An aspartate on a strand of the bacterial ribonuclease P protein component puts a negative charge into a site otherwise made largely of uncharged polar and hydrophobic residues. This protein is the target, and the binder is an antibody Fv. All structures and effects on binding described here are predictions and may be mistaken.

Target sequence: MDNDLYLKISSSTKQTFNHANKLIQKNLRVLYMDNGLSHSRIAIQISKKAVKLAVTRNRIRRTIRESFRSILTELPPYDMLVLITSKISSEKHEISDILMQEWILSIKSLQQYQS

Starting Fv: VH: EVQLQQSGAELVKPGASVKLSCTASGFTITDFWMHWVKQRPEQGLEWIGRITVATGKTKYDPKFQGKATITADTSSNTAYLQLSSLTSEDTAVYYCARGNSLQYWGQGTTLTVSS VL: DIVLTQSQKFMSTSVGDRVSVTCKASQNIQNNLAWYQQKPGQSPKALIYSAVTRQSGVPDRFTGSGSGTDFTLTISNVQSEDLAEYFCQQSLSAVRTFGGGTKLEIK

Residues are numbered sequentially along each chain, not by an antibody scheme. At the start, heavy-chain Asn100, Ser101 and Gln103 hydrogen-bond to that aspartate, target Asp34. Heavy-chain Trp33 lies against target Leu75, Pro76 and Gln114. Light-chain CDR-L1 meets the target from His19 to Lys22, while CDR-L3 and heavy-chain CDR-H2 meet its C-terminal Tyr113 to Ser115.

Round 1 tries heavy-chain W33Y/light-chain A94V, which ranks far worse than the start. The variant cannot be placed reliably, so its contacts are unknown. Tyrosine in CDR-H1 may cover target Leu75 and Pro76 less fully than tryptophan, or the branched valine in CDR-L3 may disturb the backbone hydrogen bond with target Tyr113.

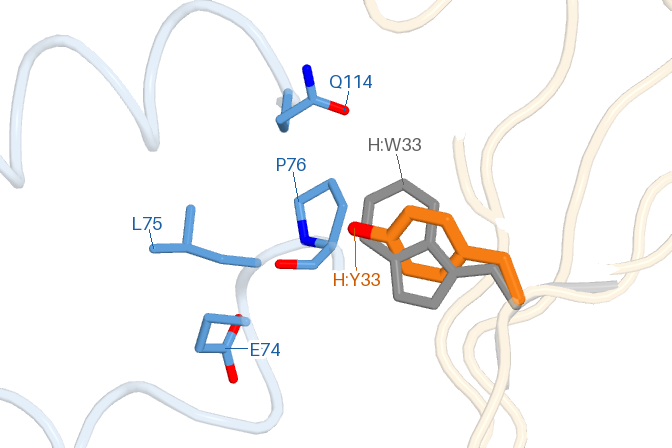
Heavy-chain W33Y is laid onto the earlier pose, with the old side chain gray, the new one orange, and target Glu74, Leu75, Pro76 and Gln114 blue. In every panel, a dashed line is a polar contact in that particular model; the text counts only contacts that most of the models share.

In round 2, heavy-chain R50Q/K57H ranks worse. In CDR-H2, Arg50 donates a hydrogen bond to the backbone of target Gln114, and the shorter glutamine loses it. Position 57 has no lasting contact with either side chain, so the missing arginine is the likelier cause.

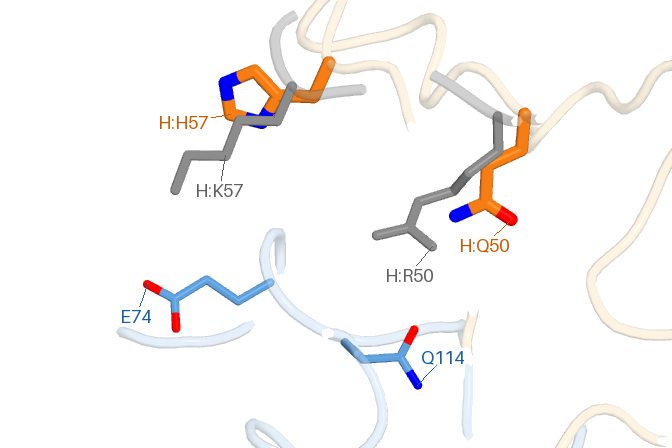
Heavy-chain R50Q/K57H is shown with target Glu74 and Gln114.

Round 3 brings heavy-chain R98T/light-chain S50T and ranks far worse. Arg98 in CDR-H3 only grazes target Gly36, as Ser50 in CDR-L2 does target Met33 and Asp34, yet the variant has no dependable binding mode. Such faint contacts do not explain the drop.

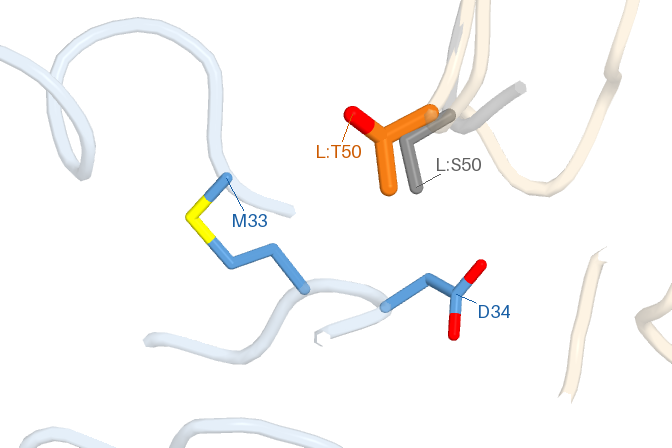
Light-chain S50T appears beside target Met33 and Asp34.

With light-chain Y49V/A94G, round 4 ranks about the same, and the start remains the best design so far. Framework position 49 loses its contact with target Asp34. Glycine in CDR-L3 no longer rests on target Gln114 but keeps the backbone hydrogen bond with target Tyr113. Neither original side chain seems essential here.

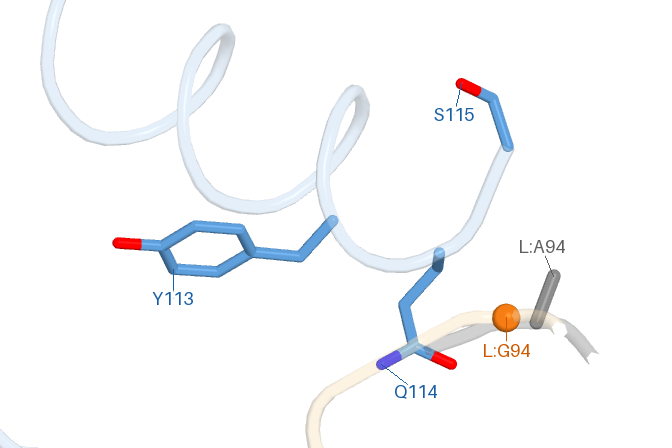
Light-chain A94G is drawn with target Tyr113, Gln114 and Ser115.

Light-chain Y49E/S50L, in round 5, ranks far worse. No trustworthy pose emerges. Glutamate would put a negative charge where the tyrosine meets target Asp34, and leucine would add bulk next to it, so repulsion and crowding are both plausible.

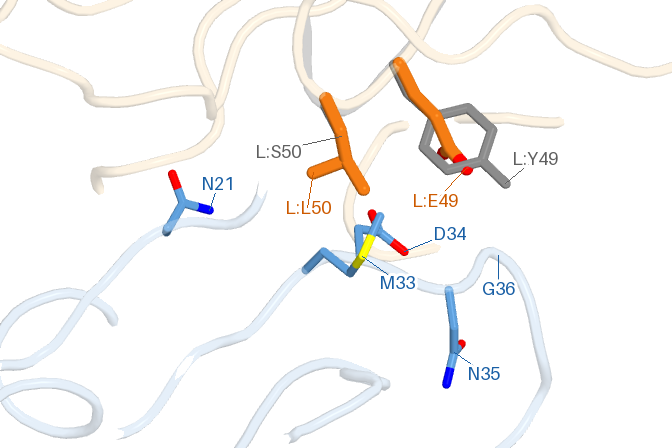
Light-chain Y49E/S50L is overlaid on the earlier pose, with target Asn21 and Met33 to Gly36.

Round 6 tries heavy-chain S101R/light-chain S93L, which ranks better. Where serine in CDR-H3 offers only hydrogen bonds to target Asp34, arginine forms a salt bridge, lies along the residue and bonds to its backbone. Leucine in CDR-L3 turns a glancing contact into packing against target Tyr113. Either gain could account for the result.

Elsewhere, heavy-chain Arg50 moves its bond from the backbone of target Gln114 to the side chain, and heavy-chain Phe32 and Trp33 lose their packing with target Leu37 and Gln114, respectively. Both edits are carried forward in the best design so far.

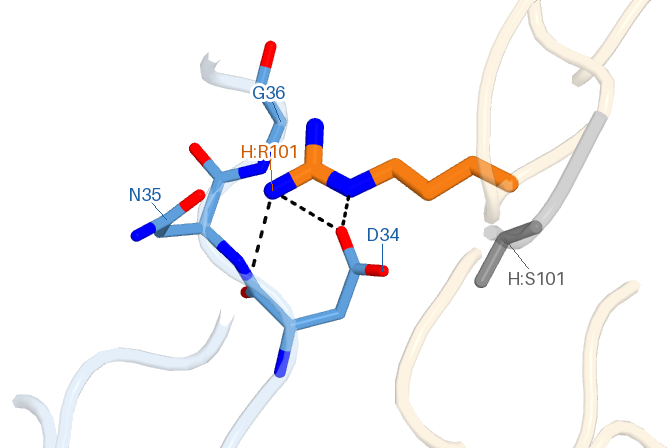
Heavy-chain S101R is shown with target Asp34, Asn35 and Gly36.

In round 7, heavy-chain D31G/light-chain S50G ranks far worse than that design. Asp31 in CDR-H1 merely brushes target Ser38, and light-chain Ser50 now has no consistent contact, so lost contacts hardly explain why the variant finds no settled pose. The glycines may make their loops too flexible.

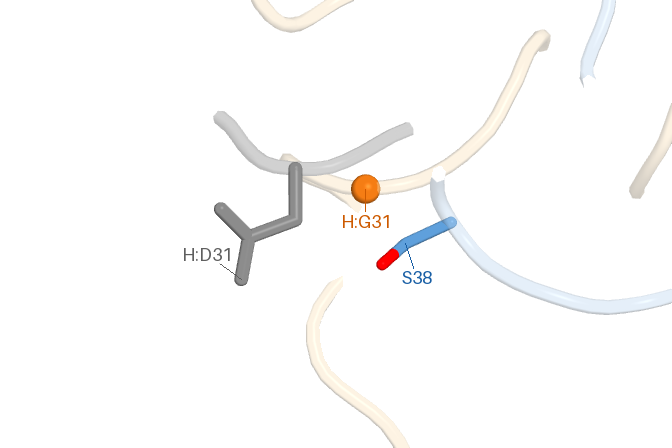
Heavy-chain D31G appears with target Ser38.

Round 8, heavy-chain R50K/light-chain I29V, ranks worse. Lysine keeps the positive charge but loses the hydrogen bond to target Gln114, while CDR-L1 position 29 skims target Asn21 either way. Taken with round 2, this suggests that the reach and hydrogen-bonding geometry of arginine matter more than charge alone.

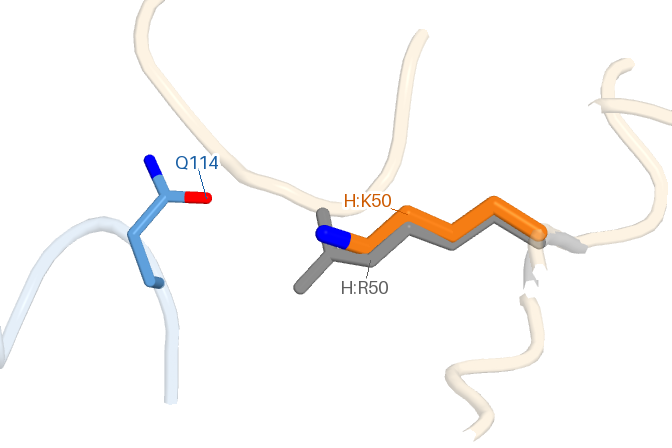
Heavy-chain R50K is drawn beside target Gln114.

Light-chain N32Y/Y49F ranks far worse in round 9. The edits remove the CDR-L1 amide that hydrogen-bonds to target Asn21 and the hydroxyl of a framework residue now only just in reach of target Asp34. The new pose is uncertain, but a large ring in place of a compact amide is the stronger suspect.

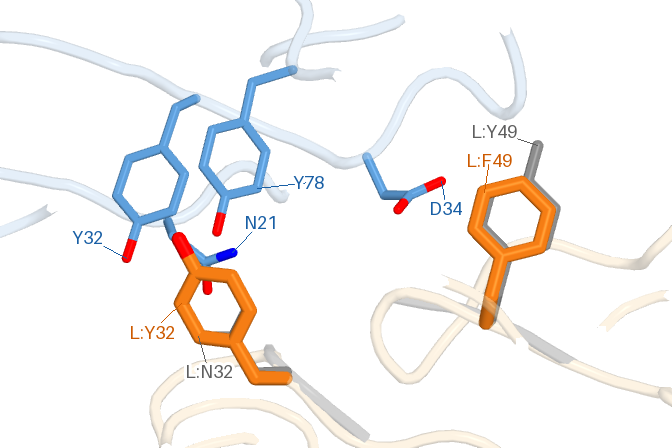
Light-chain N32Y/Y49F is laid onto the earlier pose, with target Asn21, Tyr32, Asp34 and Tyr78.

Round 10 introduces light-chain I29T/V52I and ranks far worse. Val52 in CDR-L2 sits against target His19 and Ile29 in CDR-L1 grazes target Asn21, but neither replacement stays in contact, and the Fv shifts. Light-chain Gln30 lets go of target Asn21 and Lys22, and heavy-chain Asn100 loses its bond to target Asp34. New contacts from heavy-chain Trp33 to target Thr73 and Gln114, and from heavy-chain Arg50 to the latter's backbone, apparently do not compensate.

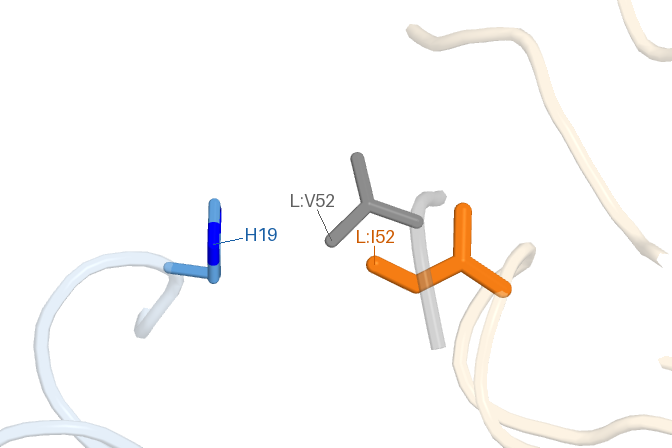
Light-chain V52I is shown with target His19.

In round 11, heavy-chain F32Q/light-chain N32V ranks far worse. The complex cannot be modelled with confidence. The CDR-H1 phenylalanine has only slight contact with target Leu37 and Ser38, so the larger cost may lie in CDR-L1, where valine's side chain cannot hydrogen-bond to target Asn21.

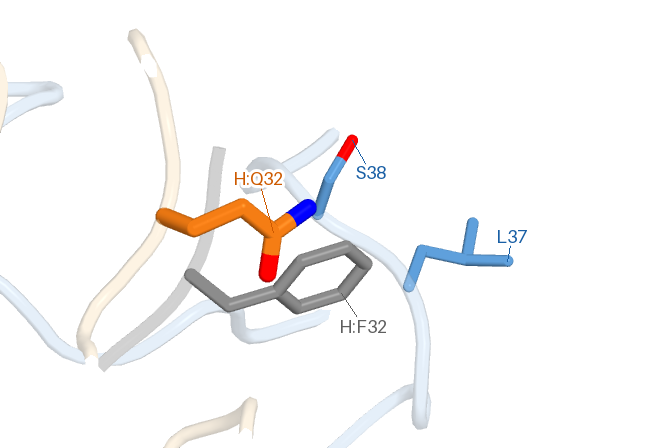
Heavy-chain F32Q appears with target Leu37 and Ser38.

Round 12 tries light-chain N32T/V52Y, which ranks worse. Tyrosine keeps the valine's packing with target His19, but threonine loses the hydrogen bond to target Asn21. Being polar seems insufficient at light-chain position 32, perhaps because threonine's hydroxyl does not reach as far as asparagine's amide.

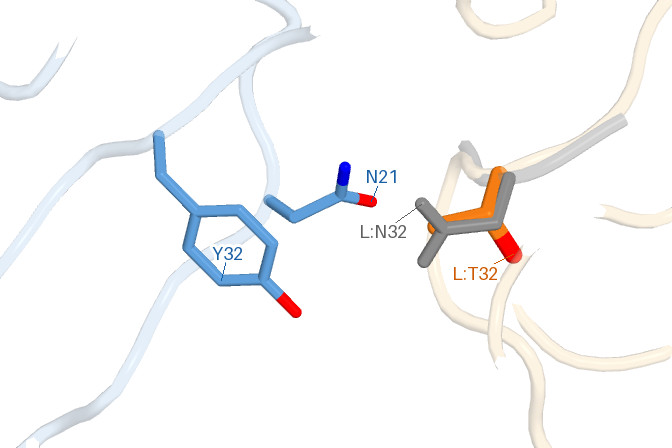
Light-chain N32T is drawn with target Asn21 and Tyr32.

With light-chain N32Y/S50R, round 13 ranks far worse. The amide that bonds to target Asn21 is again gone, and no reliable pose remains. Arginine in CDR-L2 might seem suited to nearby target Asp34, but it does not rescue the variant and may add crowding of its own.

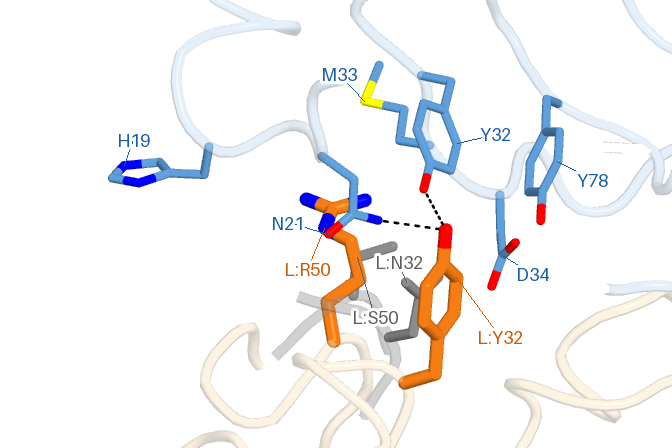
Light-chain N32Y/S50R is shown with target His19, Asn21, Tyr32, Met33, Asp34 and Tyr78.

Heavy-chain N100P/light-chain N32Y, in round 14, ranks far worse. Asn100 in CDR-H3 bonds to target Asp34 and rests against target Pro76 and Pro77. Proline cannot donate a hydrogen bond and constrains the loop. However, the pose is unresolved, as in every variant with light-chain N32Y, so the proline's own cost is unknown.

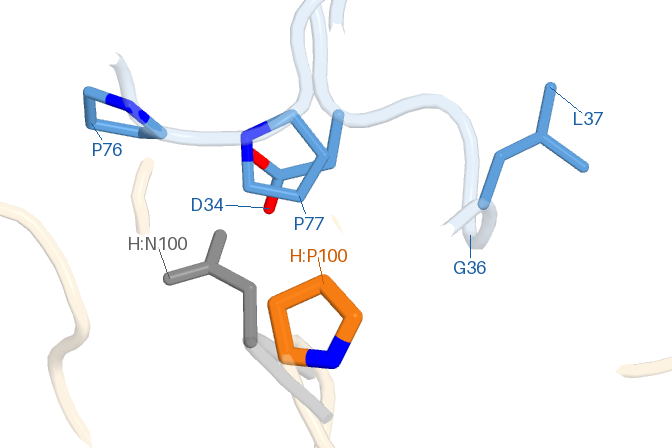
Heavy-chain N100P appears with target Asp34, Gly36, Leu37, Pro76 and Pro77.

Round 15 brings heavy-chain F32D/R101S and ranks worse. Aspartate in CDR-H1 loses the phenylalanine's faint contacts, and the return to serine trades the salt bridge with target Asp34 for hydrogen bonds alone. Heavy-chain Gln103 regains its bond to that residue, and light-chain Tyr49 settles against target Asp34 and Asn35. A drop despite these gains suggests that the salt bridge is valuable, though the added acid may also hurt.

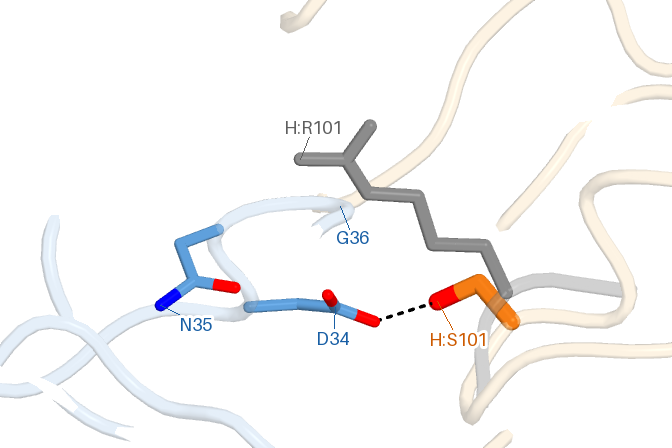
Heavy-chain R101S is drawn with target Asp34, Asn35 and Gly36.

In round 16, heavy-chain D31L/F32L ranks far worse. In CDR-H1, Leu31 makes closer contact with target Ser38 than the aspartate does, while Leu32 loses touch with the target. Heavy-chain Trp33 also comes off target Leu75, and heavy-chain Arg50 loses its bond to target Gln114. These indirect losses probably outweigh the local gain.

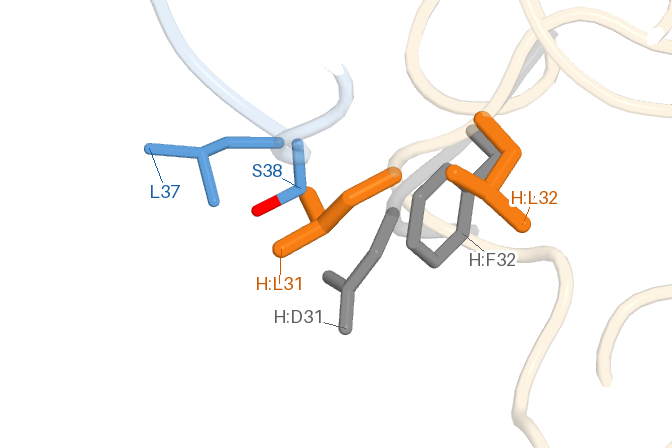
Heavy-chain D31L/F32L is shown with target Leu37 and Ser38.

Round 17, heavy-chain F32G/light-chain N31Y, ranks better. Tyrosine in CDR-L1 gives up the asparagine's hydrogen bond to the backbone of target His19 and instead lies against target His19 and Ala20, while its own backbone still bonds to target Asn21. Glycine in CDR-H1 sheds only marginal contacts. The ring's broad surface is a plausible source of the gain, but the edits are not tested separately. Both join the best design so far.

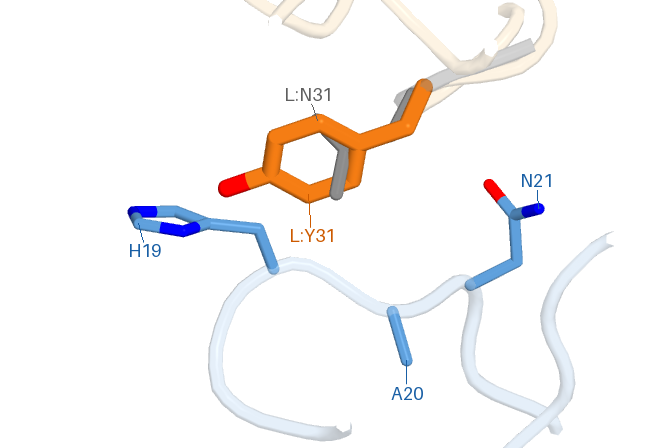
Light-chain N31Y appears with target His19, Ala20 and Asn21.

Round 18 tries heavy-chain R101N/light-chain Q30M, which ranks worse. Asparagine scarcely reaches target Asp34, losing the salt bridge and the packing with target Gly36. Methionine in CDR-L1 stays against target Asn21 and adds contact with target Tyr113, but loses the hydrogen bond to the backbone of target Lys22. Light-chain Tyr49 and Ser50 pick up contacts with target Asp34, apparently too little to cover these losses.

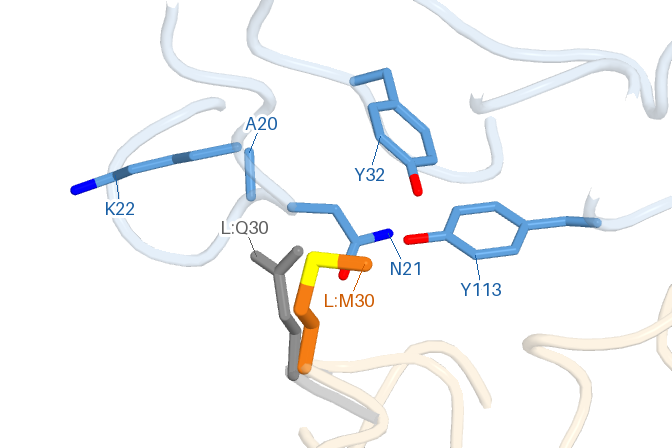
Light-chain Q30M is drawn with target Ala20, Asn21, Lys22, Tyr32 and Tyr113.

The best design overall comes from round 17 and carries heavy-chain F32G/S101R and light-chain N31Y/S93L. It ranks far better than the start, and its interface is predicted with confidence.

Final Fv: VH: EVQLQQSGAELVKPGASVKLSCTASGFTITDGWMHWVKQRPEQGLEWIGRITVATGKTKYDPKFQGKATITADTSSNTAYLQLSSLTSEDTAVYYCARGNRLQYWGQGTTLTVSS VL: DIVLTQSQKFMSTSVGDRVSVTCKASQNIQYNLAWYQQKPGQSPKALIYSAVTRQSGVPDRFTGSGSGTDFTLTISNVQSEDLAEYFCQQSLLAVRTFGGGTKLEIK

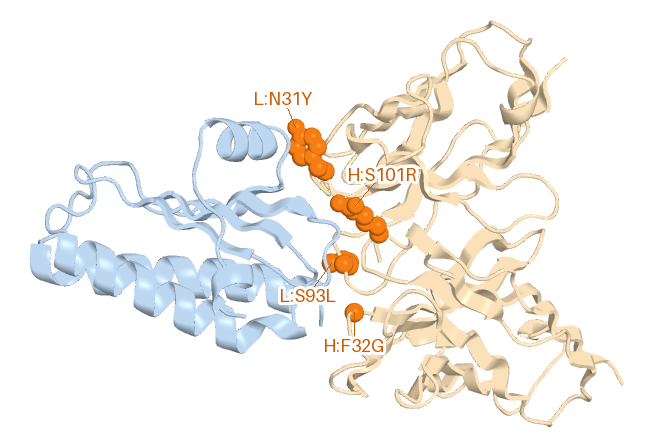
The whole final complex shows the target in pale blue and the binder in pale orange, with side chains that differ from the start as orange spheres.

On the heavy-chain side, the predictions favor a long, positively charged arginine at position 101 to pair with target Asp34, and another arginine at 50 to hydrogen-bond to target Gln114. They retain a broad aromatic, heavy-chain Trp33, over target Leu75 and Pro76, with heavy-chain Asn100 against target Pro77 and the untested heavy-chain Lys59 bonding to the backbone of target Ser115.

On the light-chain side, they favor an aromatic at position 31 against target His19 and Ala20, flanked by amides at 30 and 32 that bond to the target's Lys22 backbone and Asn21. Light-chain Val52 adds nonpolar contact with target His19. Light-chain Leu92 and Leu93 cover target Tyr113, and a small residue at light-chain 94 keeps the backbone bond to it.

The predictions disfavor replacing light-chain Asn32 or either of those arginines, placing an acid near target Asp34, and gaining peripheral packing at the expense of established hydrogen bonds. Light-chain Ser50 also looks best left alone, since every variant that changes it ranks far worse despite its slight contacts. Because all edits come in pairs, each of these single-position preferences remains an inference.